# Tuning a nanobody against a DUF6894 protein

The target is a DUF6894 domain-containing protein from Methylobacteriaceae: MPRYFFDTHDGEFHRDDEGSEQADFEAARKEAMIFLPEVARWEIPKDGDHRSFSVFVRDESGAIVYTGTLTYSGLRLTSAG

The starting binder is a nanobody: QVQLQESGGGLVQAGGSLRLSCTTSGFINYMHVLSWFRQAPGEEREFVGAIIGGGGSTDYADSVKGRFTISRDNAKNTFYLQMNSLKTEDTAVYYCAKGRLRGGVRDEDGYTYWGQGTQVTVSS

Co-folded model of the target and the binder:
């Protein structure tokens, strides 16, 4: 099975040197789509109103073949309006 | 193939402390989750705690919360379980595990790689 690498960015860049075997590109894309909500679920409640999480999927050639980004922005609103 | 190896188990008196280590032959990456499970004789293996690779968020079983702390040292490809205020009920074989972050971290089926286990015995 082909190997894909899932580099990430949460304000800092994190290289994936291990990678994982995926059946094809669509499987790698779905893995990235699963990961983003999962990391957001864990990290947003811990540290606040402005978080962005990106994934960059690389194939074995080193080419980036897919990217996804999930952003959360919250704002406290005053009761007066 | 990724291999995990626990160390630091042993005999300790109730109220004491132990630190377990788990060294992985692979890398600890942002998308990984690292966990500890334990199994007492005649019981099913149970979740102890987990740390996610990205951001370092943790989750602990209620029975150990406040007493156990998981940490990691990515440069050494190692993560730790600091066990304080040990009770006789903490006696078990402790296993480390590594997987990718997918859904809940408490389900042992989510982990791809497991250590062989290290015995922790807490005497009264």
């Amino acid at each position: 099975m082909p190997r894909y690498f899932f580099d990430t960015h949460d304000g800092e860049f994190h290289r994936d040197d291990e990678g994982s075997e995926q059946a094809d590109f669509e499987a790698a894309r779905k893995e990235a789509m699963i990961f983003l909500p999962e990391v957001a679920r864990w990290e947003i409640p811990k540290d606040g109103d402005h978080r962005s999480f990106s994934v960059f999927v690389r194939d074995e050639s080193g080419a980036i073949v897919y990217t996804g980004t999930l952003t959360y922005s919250g704002l406290r609103l005053t009761s007066a309006g | 193939q990724v291999q995990l190896q626990e160390s630091g188990g042993g005999l300790v008196q109730a109220g004491g402390s132990l630190r377990l280590s788990c060294t992985t032959s692979g890398f600890i990456n942002y998308m990984h989750v690292l966990s500890w499970f334990r199994q007492a004789p005649g019981e099913e293996r149970e979740f102890v705690g987990a740390i996610i690779g990205g951001g370092g968020s943790t989750d602990y079983a209620d029975s150990v919360k406040g007493r156990f702390t998981i940490s990691r040292d990515n440069a050494k490809n190692t993560f730790y379980l600091q066990m304080n205020s040990l009770k006789t009920e903490d006696t078990a074989v402790y296993y480390c595990a590594k997987g990718r972050l997918r859904g809940g971290v408490r389900d042992e089926d989510g982990y791809t790689y497991w250590g062989q286990g290290t015995q922790v015995t807490v005497s009264s």

The site combines a helical face, bearing Glu31, Phe35, Glu38, Val39, Trp42 and Glu43, with strand residues Phe6 and Thr8 and an acidic loop that includes Asp10, Asp16, Asp17 and Glu18. All three nanobody binding loops, CDR1 to CDR3, reach it. Numbering runs sequentially along each chain and follows no antibody scheme.

All structures and binding effects here are computed, not measured, and may be mistaken. Each candidate makes replacements in the template, the best design so far.

## p.Ser57Leu and p.Arg102Asn

Binder Ser57 rests against target Trp42 and hydrogen-bonds to Glu43, while binder Arg102 forms a salt bridge with Glu31. With leucine and asparagine in their places, the candidate is a far poorer predicted binder and has no reliable pose. Losing either polar contact could be responsible.

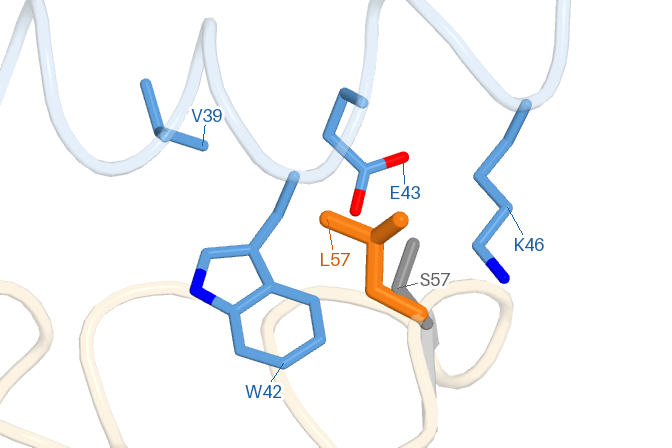
The p.Ser57Leu replacement is laid onto the earlier pose near target Trp42 and Glu43, with the old side chain gray, the new one orange and target residues blue. The close-ups each come from a single predicted structure, whose polar contacts are dashed; the discussion ignores those that don't recur across predictions.

## p.Gly54Ser

Gly54 in CDR2 only grazes target Glu43. Serine leaves predicted binding about the same, so the template stays. The new side chain finds no steady partner, though binder Ser57 gains a hydrogen bond to target Lys46.

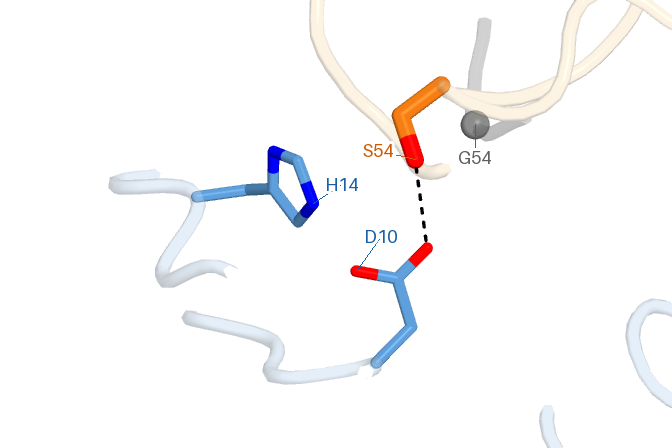
The p.Gly54Ser replacement appears with target Asp10 and His14.

## p.Ser57Met and p.Leu101Ile

Binder Ser57 touches target Trp42 and Glu43, and Leu101 in CDR3 nestles against Glu38, Val39 and Trp42. This pair is predicted to bind much more weakly. No convincing pose emerges, perhaps because methionine lacks serine's hydroxyl or because isoleucine's branching fits the helix poorly.

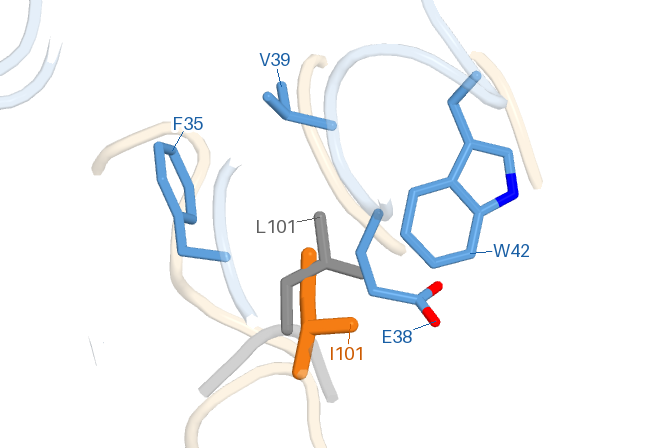
Target Phe35, Glu38, Val39 and Trp42 are drawn around p.Leu101Ile.

## p.Lys98Arg

Lys98 in CDR3 makes a salt bridge with target Glu18. Arginine gives a better predicted binder, which becomes the template. The bridge keeps the same partner, so the gain may come from arginine's longer reach and broad guanidinium group, which pairs well with a carboxylate.

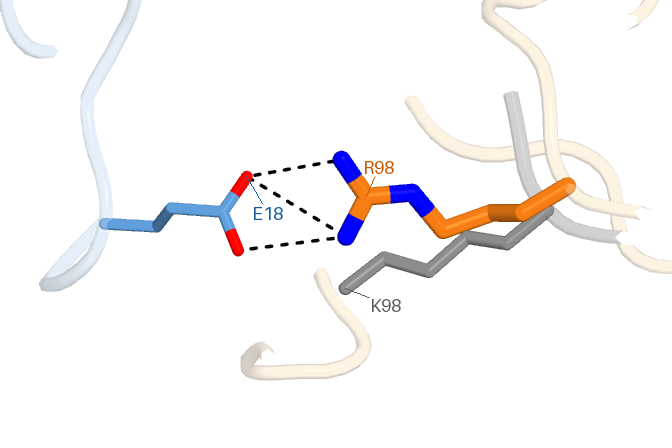
The p.Lys98Arg replacement sits beside target Glu18.

## p.Tyr30His and p.Asp59Phe

Tyr30 in CDR1 lies against target Thr8, His14, Phe35 and Val39 and hydrogen-bonds to Asp10. Asp59 in CDR2 touches Trp42. Predicted binding is far weaker with both replaced, and the nanobody cannot be placed with confidence. Histidine may be too small for tyrosine's role, although the added phenylalanine could also interfere.

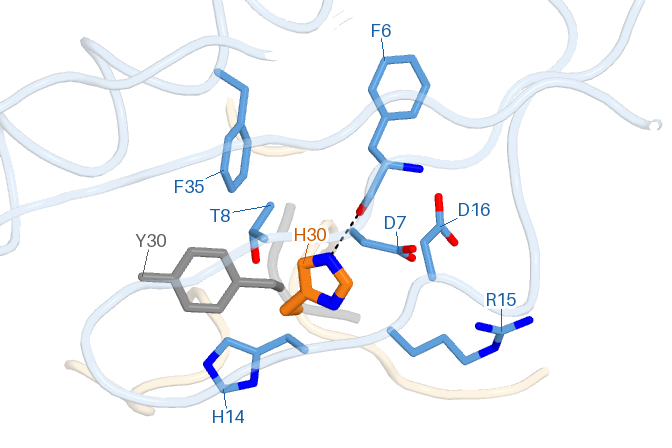
The view of p.Tyr30His includes target Thr8, His14 and Phe35.

## p.Arg98Asn and p.Arg100Thr

In CDR3, Arg98 and Arg100 form salt bridges with target Glu18 and Glu31, respectively. Short, neutral side chains make this a much poorer predicted binder, without a dependable pose. Removing positive charge opposite an acidic surface is the likely cause, but each position's share is unknown.

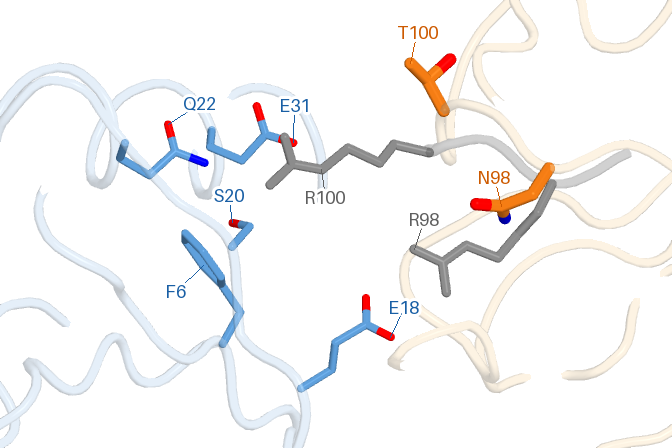
Laid onto the earlier pose, p.Arg98Asn and p.Arg100Thr appear with target Glu18 and Glu31.

## p.Phe27Leu and p.Asn29His

In CDR1, Phe27 leans on target Asp17 and Asn29 hydrogen-bonds to Asp16. Predicted binding hardly moves, and neither replacement is kept. Leu27 merely brushes target Glu18, while His29 lies against Asp16 and hydrogen-bonds to the Phe6 backbone. Gains and losses may cancel.

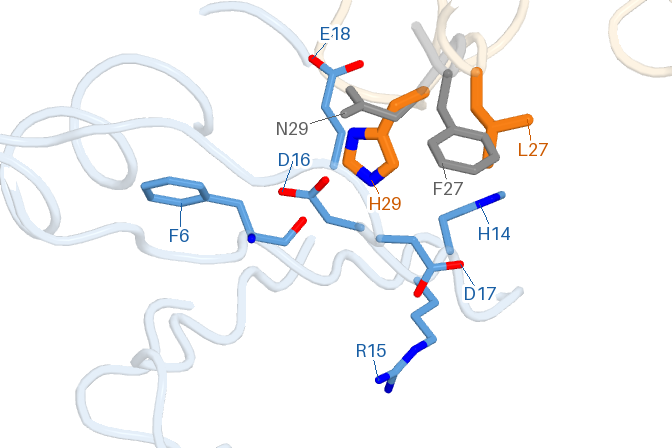
Target Phe6, Asp16, Asp17 and Glu18 accompany p.Phe27Leu and p.Asn29His.

## p.Arg98Lys and p.Val105Tyr

Binder Arg98 pairs with target Glu18, and Val105, also in CDR3, touches Trp42. The candidate is predicted to bind more weakly.

Both new residues keep those partners. Elsewhere, binder Val2 meets Glu18 and Arg100 bridges to Asp16, but binder Ser57 loses its bond to Glu43 and Asp59 leaves Trp42. Returning to lysine could explain the decline, so tyrosine's effect is unclear.

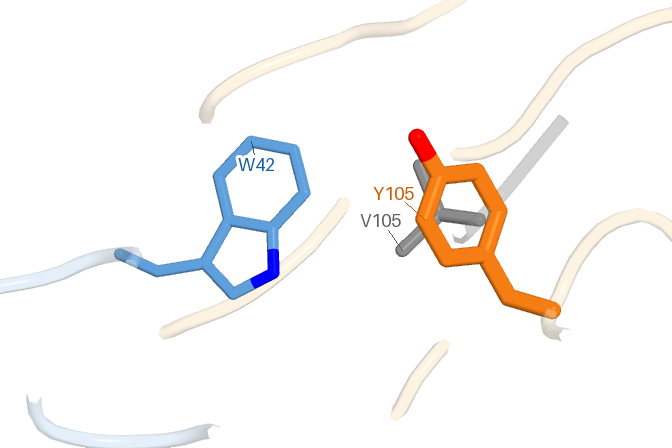
The p.Val105Tyr replacement is shown with target Trp42.

## p.Leu101Trp and p.Arg102Tyr

Binder Leu101 sits among target Phe35, Glu38, Val39 and Trp42, while its neighbour Arg102 pairs with Glu31. Aromatics here yield a far poorer predicted binder whose pose is uncertain. Tryptophan may crowd the helix, and tyrosine cannot supply the salt bridge.

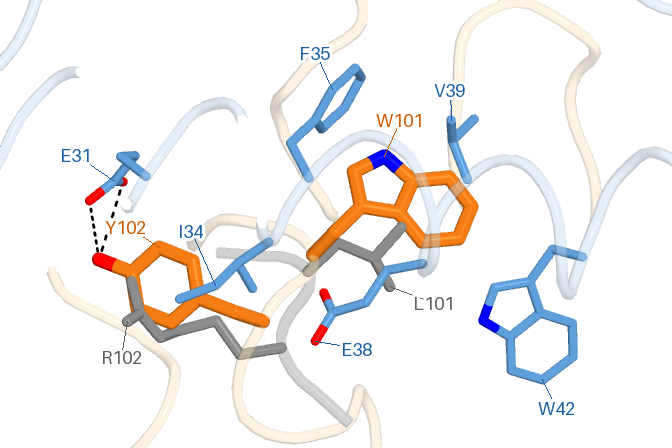
Target Glu31, Phe35, Glu38 and Trp42 appear with p.Leu101Trp and p.Arg102Tyr.

## p.Met31Ser and p.Val105Phe

Met31 in CDR1 fits against target Phe6, Thr8 and Phe35, and binder Val105 meets Trp42. Predicted binding weakens sharply, leaving no trustworthy pose. Serine probably leaves a hydrophobic patch unfilled, though phenylalanine's bulk may also matter.

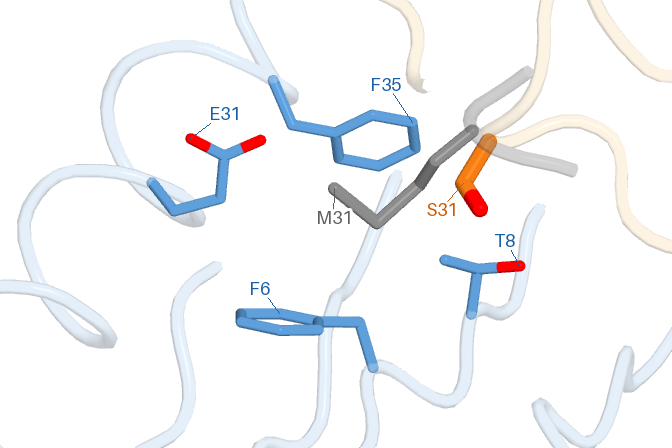
Target Phe6, Thr8, Glu31 and Phe35 are drawn with p.Met31Ser.

## p.Phe27Tyr

Binder Phe27 rests on target Asp17. Adding a hydroxyl makes no appreciable difference to predicted binding, and the template stands. Tyrosine keeps the same contact, suggesting that its hydroxyl has little to do.

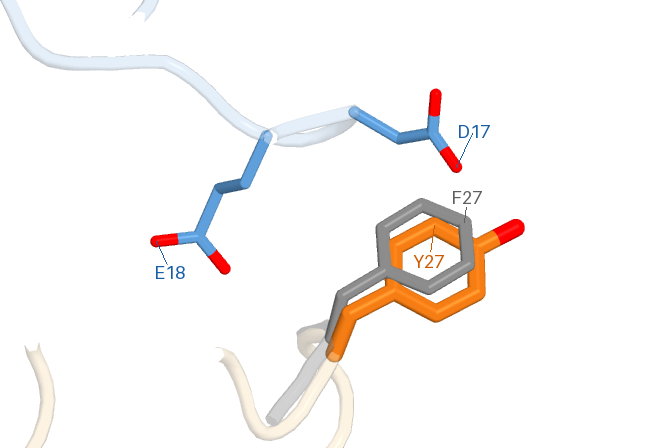
The p.Phe27Tyr replacement lies near target Asp17 and Glu18.

## p.Ile52Leu and p.Gly54Ser

In CDR2, Ile52 touches target Trp42, while Gly54 has no stable partner. This candidate is predicted to bind more tightly, and both replacements enter the template.

Leu52 stays on Trp42, and Ser54 and the binder's Gly55 backbone now hydrogen-bond to target Glu43. Serine alone is neutral in the starting design, so leucine may help position the loop for these bonds, or may simply fit better itself.

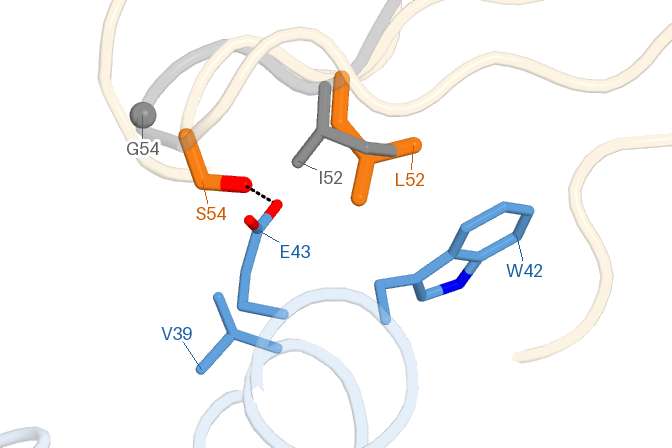
Target Val39, Trp42 and Glu43 appear beside p.Ile52Leu and p.Gly54Ser.

## p.Gly56Ser and p.Arg98Lys

Gly56 in CDR2 makes no lasting contact, and binder Arg98 bridges to target Glu18. The result is a far poorer predicted binder.

Ser56 skims target Glu43, Lys98 keeps the bridge, and binder His32 gains a hydrogen bond to Glu18. Binder Gly55 loses its backbone bonds to Glu43 and Lys46, and Arg102 loses contact with target Ile34. Lysine probably contributes, but the contacts do not clearly explain so large a drop.

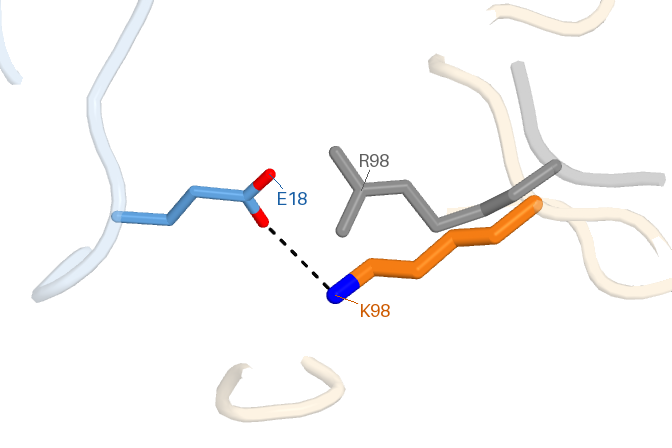
The p.Arg98Lys replacement is drawn with target Glu18.

## p.Leu52Ile and p.Ser54Tyr

Binder Leu52 lies on target Trp42, and Ser54 hydrogen-bonds to Glu43. With both changed, the nanobody is predicted to bind far more weakly.

Ile52 retains Trp42, and Tyr54 hydrogen-bonds to target Asp10 while touching His14, Val39 and Glu43. However, binder Met31 loses Thr8, Gly55 its bond to Glu43, and Arg102 its contact with Ile34. The large ring may unsettle the wider interface, and giving up leucine may add to the cost.

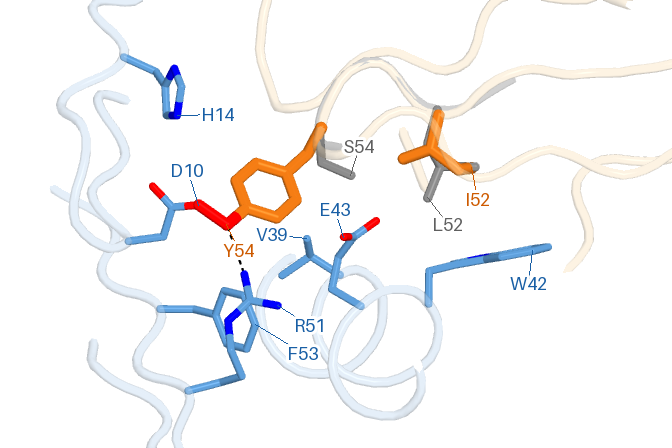
Target Asp10, His14, Val39, Trp42 and Glu43 accompany p.Leu52Ile and p.Ser54Tyr.

## p.Gly56Asp

Binder Gly56 has no regular target partner. Aspartate leaves predicted binding essentially level and is not adopted. It makes no steady contact either, and binder Gly55 loses its backbone bonds to target Glu43 and Lys46, which suggests those bonds are dispensable.

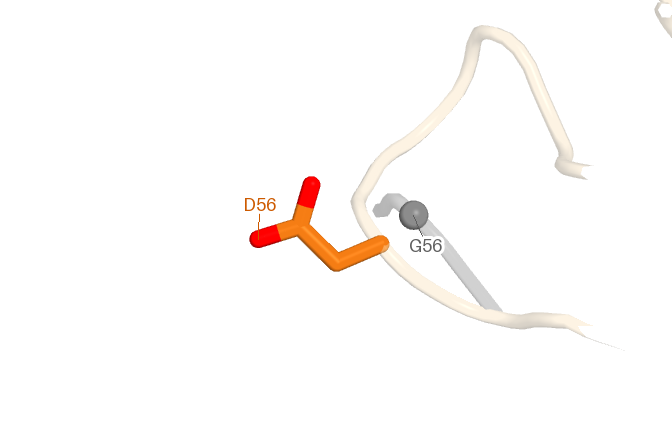
The p.Gly56Asp replacement has no target residue close enough to draw.

## p.Gly110Leu and p.Thr112Asp

Neither Gly110 nor Thr112 in CDR3 consistently touches the target. Replacing both produces a better predicted binder and a new template. Leu110 and Asp112 also lack steady contacts, and binder Arg102 loses its contact with target Ile34. The contacts do not explain the gain, though an effect on loop shape is possible.

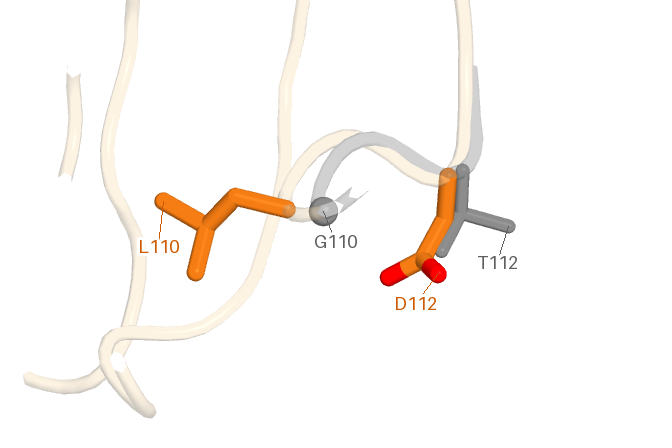
Both p.Gly110Leu and p.Thr112Asp appear with no target residue near enough to show.

## p.Ser57Lys

Binder Ser57 touches target Trp42 and hydrogen-bonds to Glu43 and Lys46. The lysine candidate is predicted to bind more weakly. Lys57 lies against those same residues and even forms a salt bridge with Glu43. That may not repay losing serine's hydrogen bonds and placing a positive charge beside target Lys46.

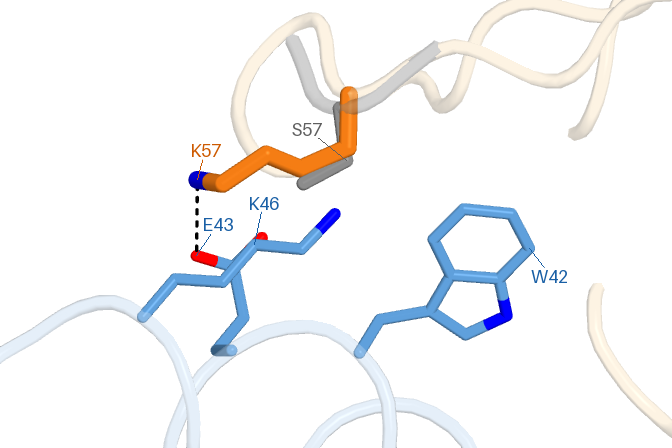
Target Trp42, Glu43 and Lys46 are shown around p.Ser57Lys.

## p.Tyr30Phe and p.Arg102Gly

Binder Tyr30 hydrogen-bonds to target Asp10 amid Thr8, His14, Phe35 and Val39, and binder Arg102 pairs with Glu31. This is a much poorer predicted binder, with no well-defined pose. The missing hydroxyl, the missing charge or glycine's flexibility could each contribute.

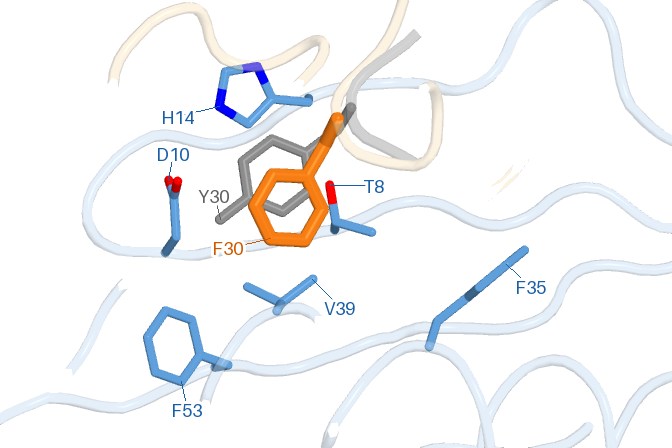
The view of p.Tyr30Phe includes target Thr8, Asp10, His14, Phe35 and Val39.

## The final design

The best design carries p.Ile52Leu, p.Gly54Ser, p.Lys98Arg, p.Gly110Leu and p.Thr112Asp. It is a far better predicted binder than the start, with a confidently modelled interface.

Its sequence is: QVQLQESGGGLVQAGGSLRLSCTTSGFINYMHVLSWFRQAPGEEREFVGAILGSGGSTDYADSVKGRFTISRDNAKNTFYLQMNSLKTEDTAVYYCARGRLRGGVRDEDLYDYWGQGTQVTVSS

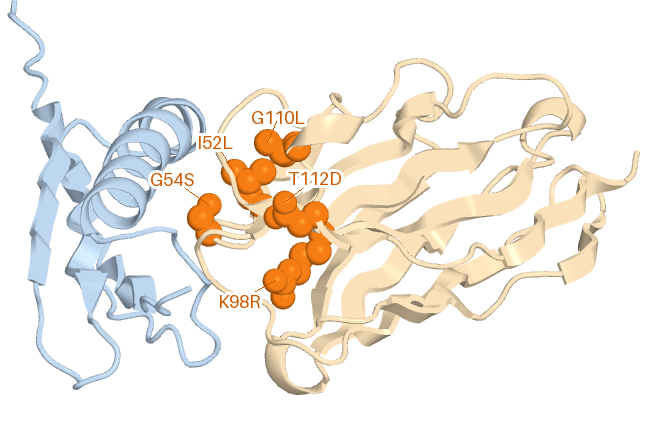
The final complex shows the target in pale blue and the binder in pale orange, with side chains that differ from the start as orange spheres.

## What this target wants

The predictions favor well-fitted hydrophobic contacts. Binder Tyr30 and Met31 cover the patch around target Thr8 and Phe35, with the tyrosine hydroxyl reaching Asp10, while aliphatic Leu52, Leu101 and Val105 gather around target Trp42.

Around this core, they favor arginine at binder position 98 for Glu18, and at 100 and 102 for Glu31. Target Glu43 appears best served by the small hydroxyl side chains of Ser54 and Ser57. Leu110 and Asp112 are favored as a pair without steady target contact, and binder positions 27, 29 and 56 tolerate some change.

The predictions argue against lysine at 57 or 98. They also disfavor candidates that remove CDR3's positive charges, shrink Tyr30 or Met31, reshape Leu101 or add bulk at 54, 57 or 105, although most of that evidence comes from paired replacements whose effects cannot be separated.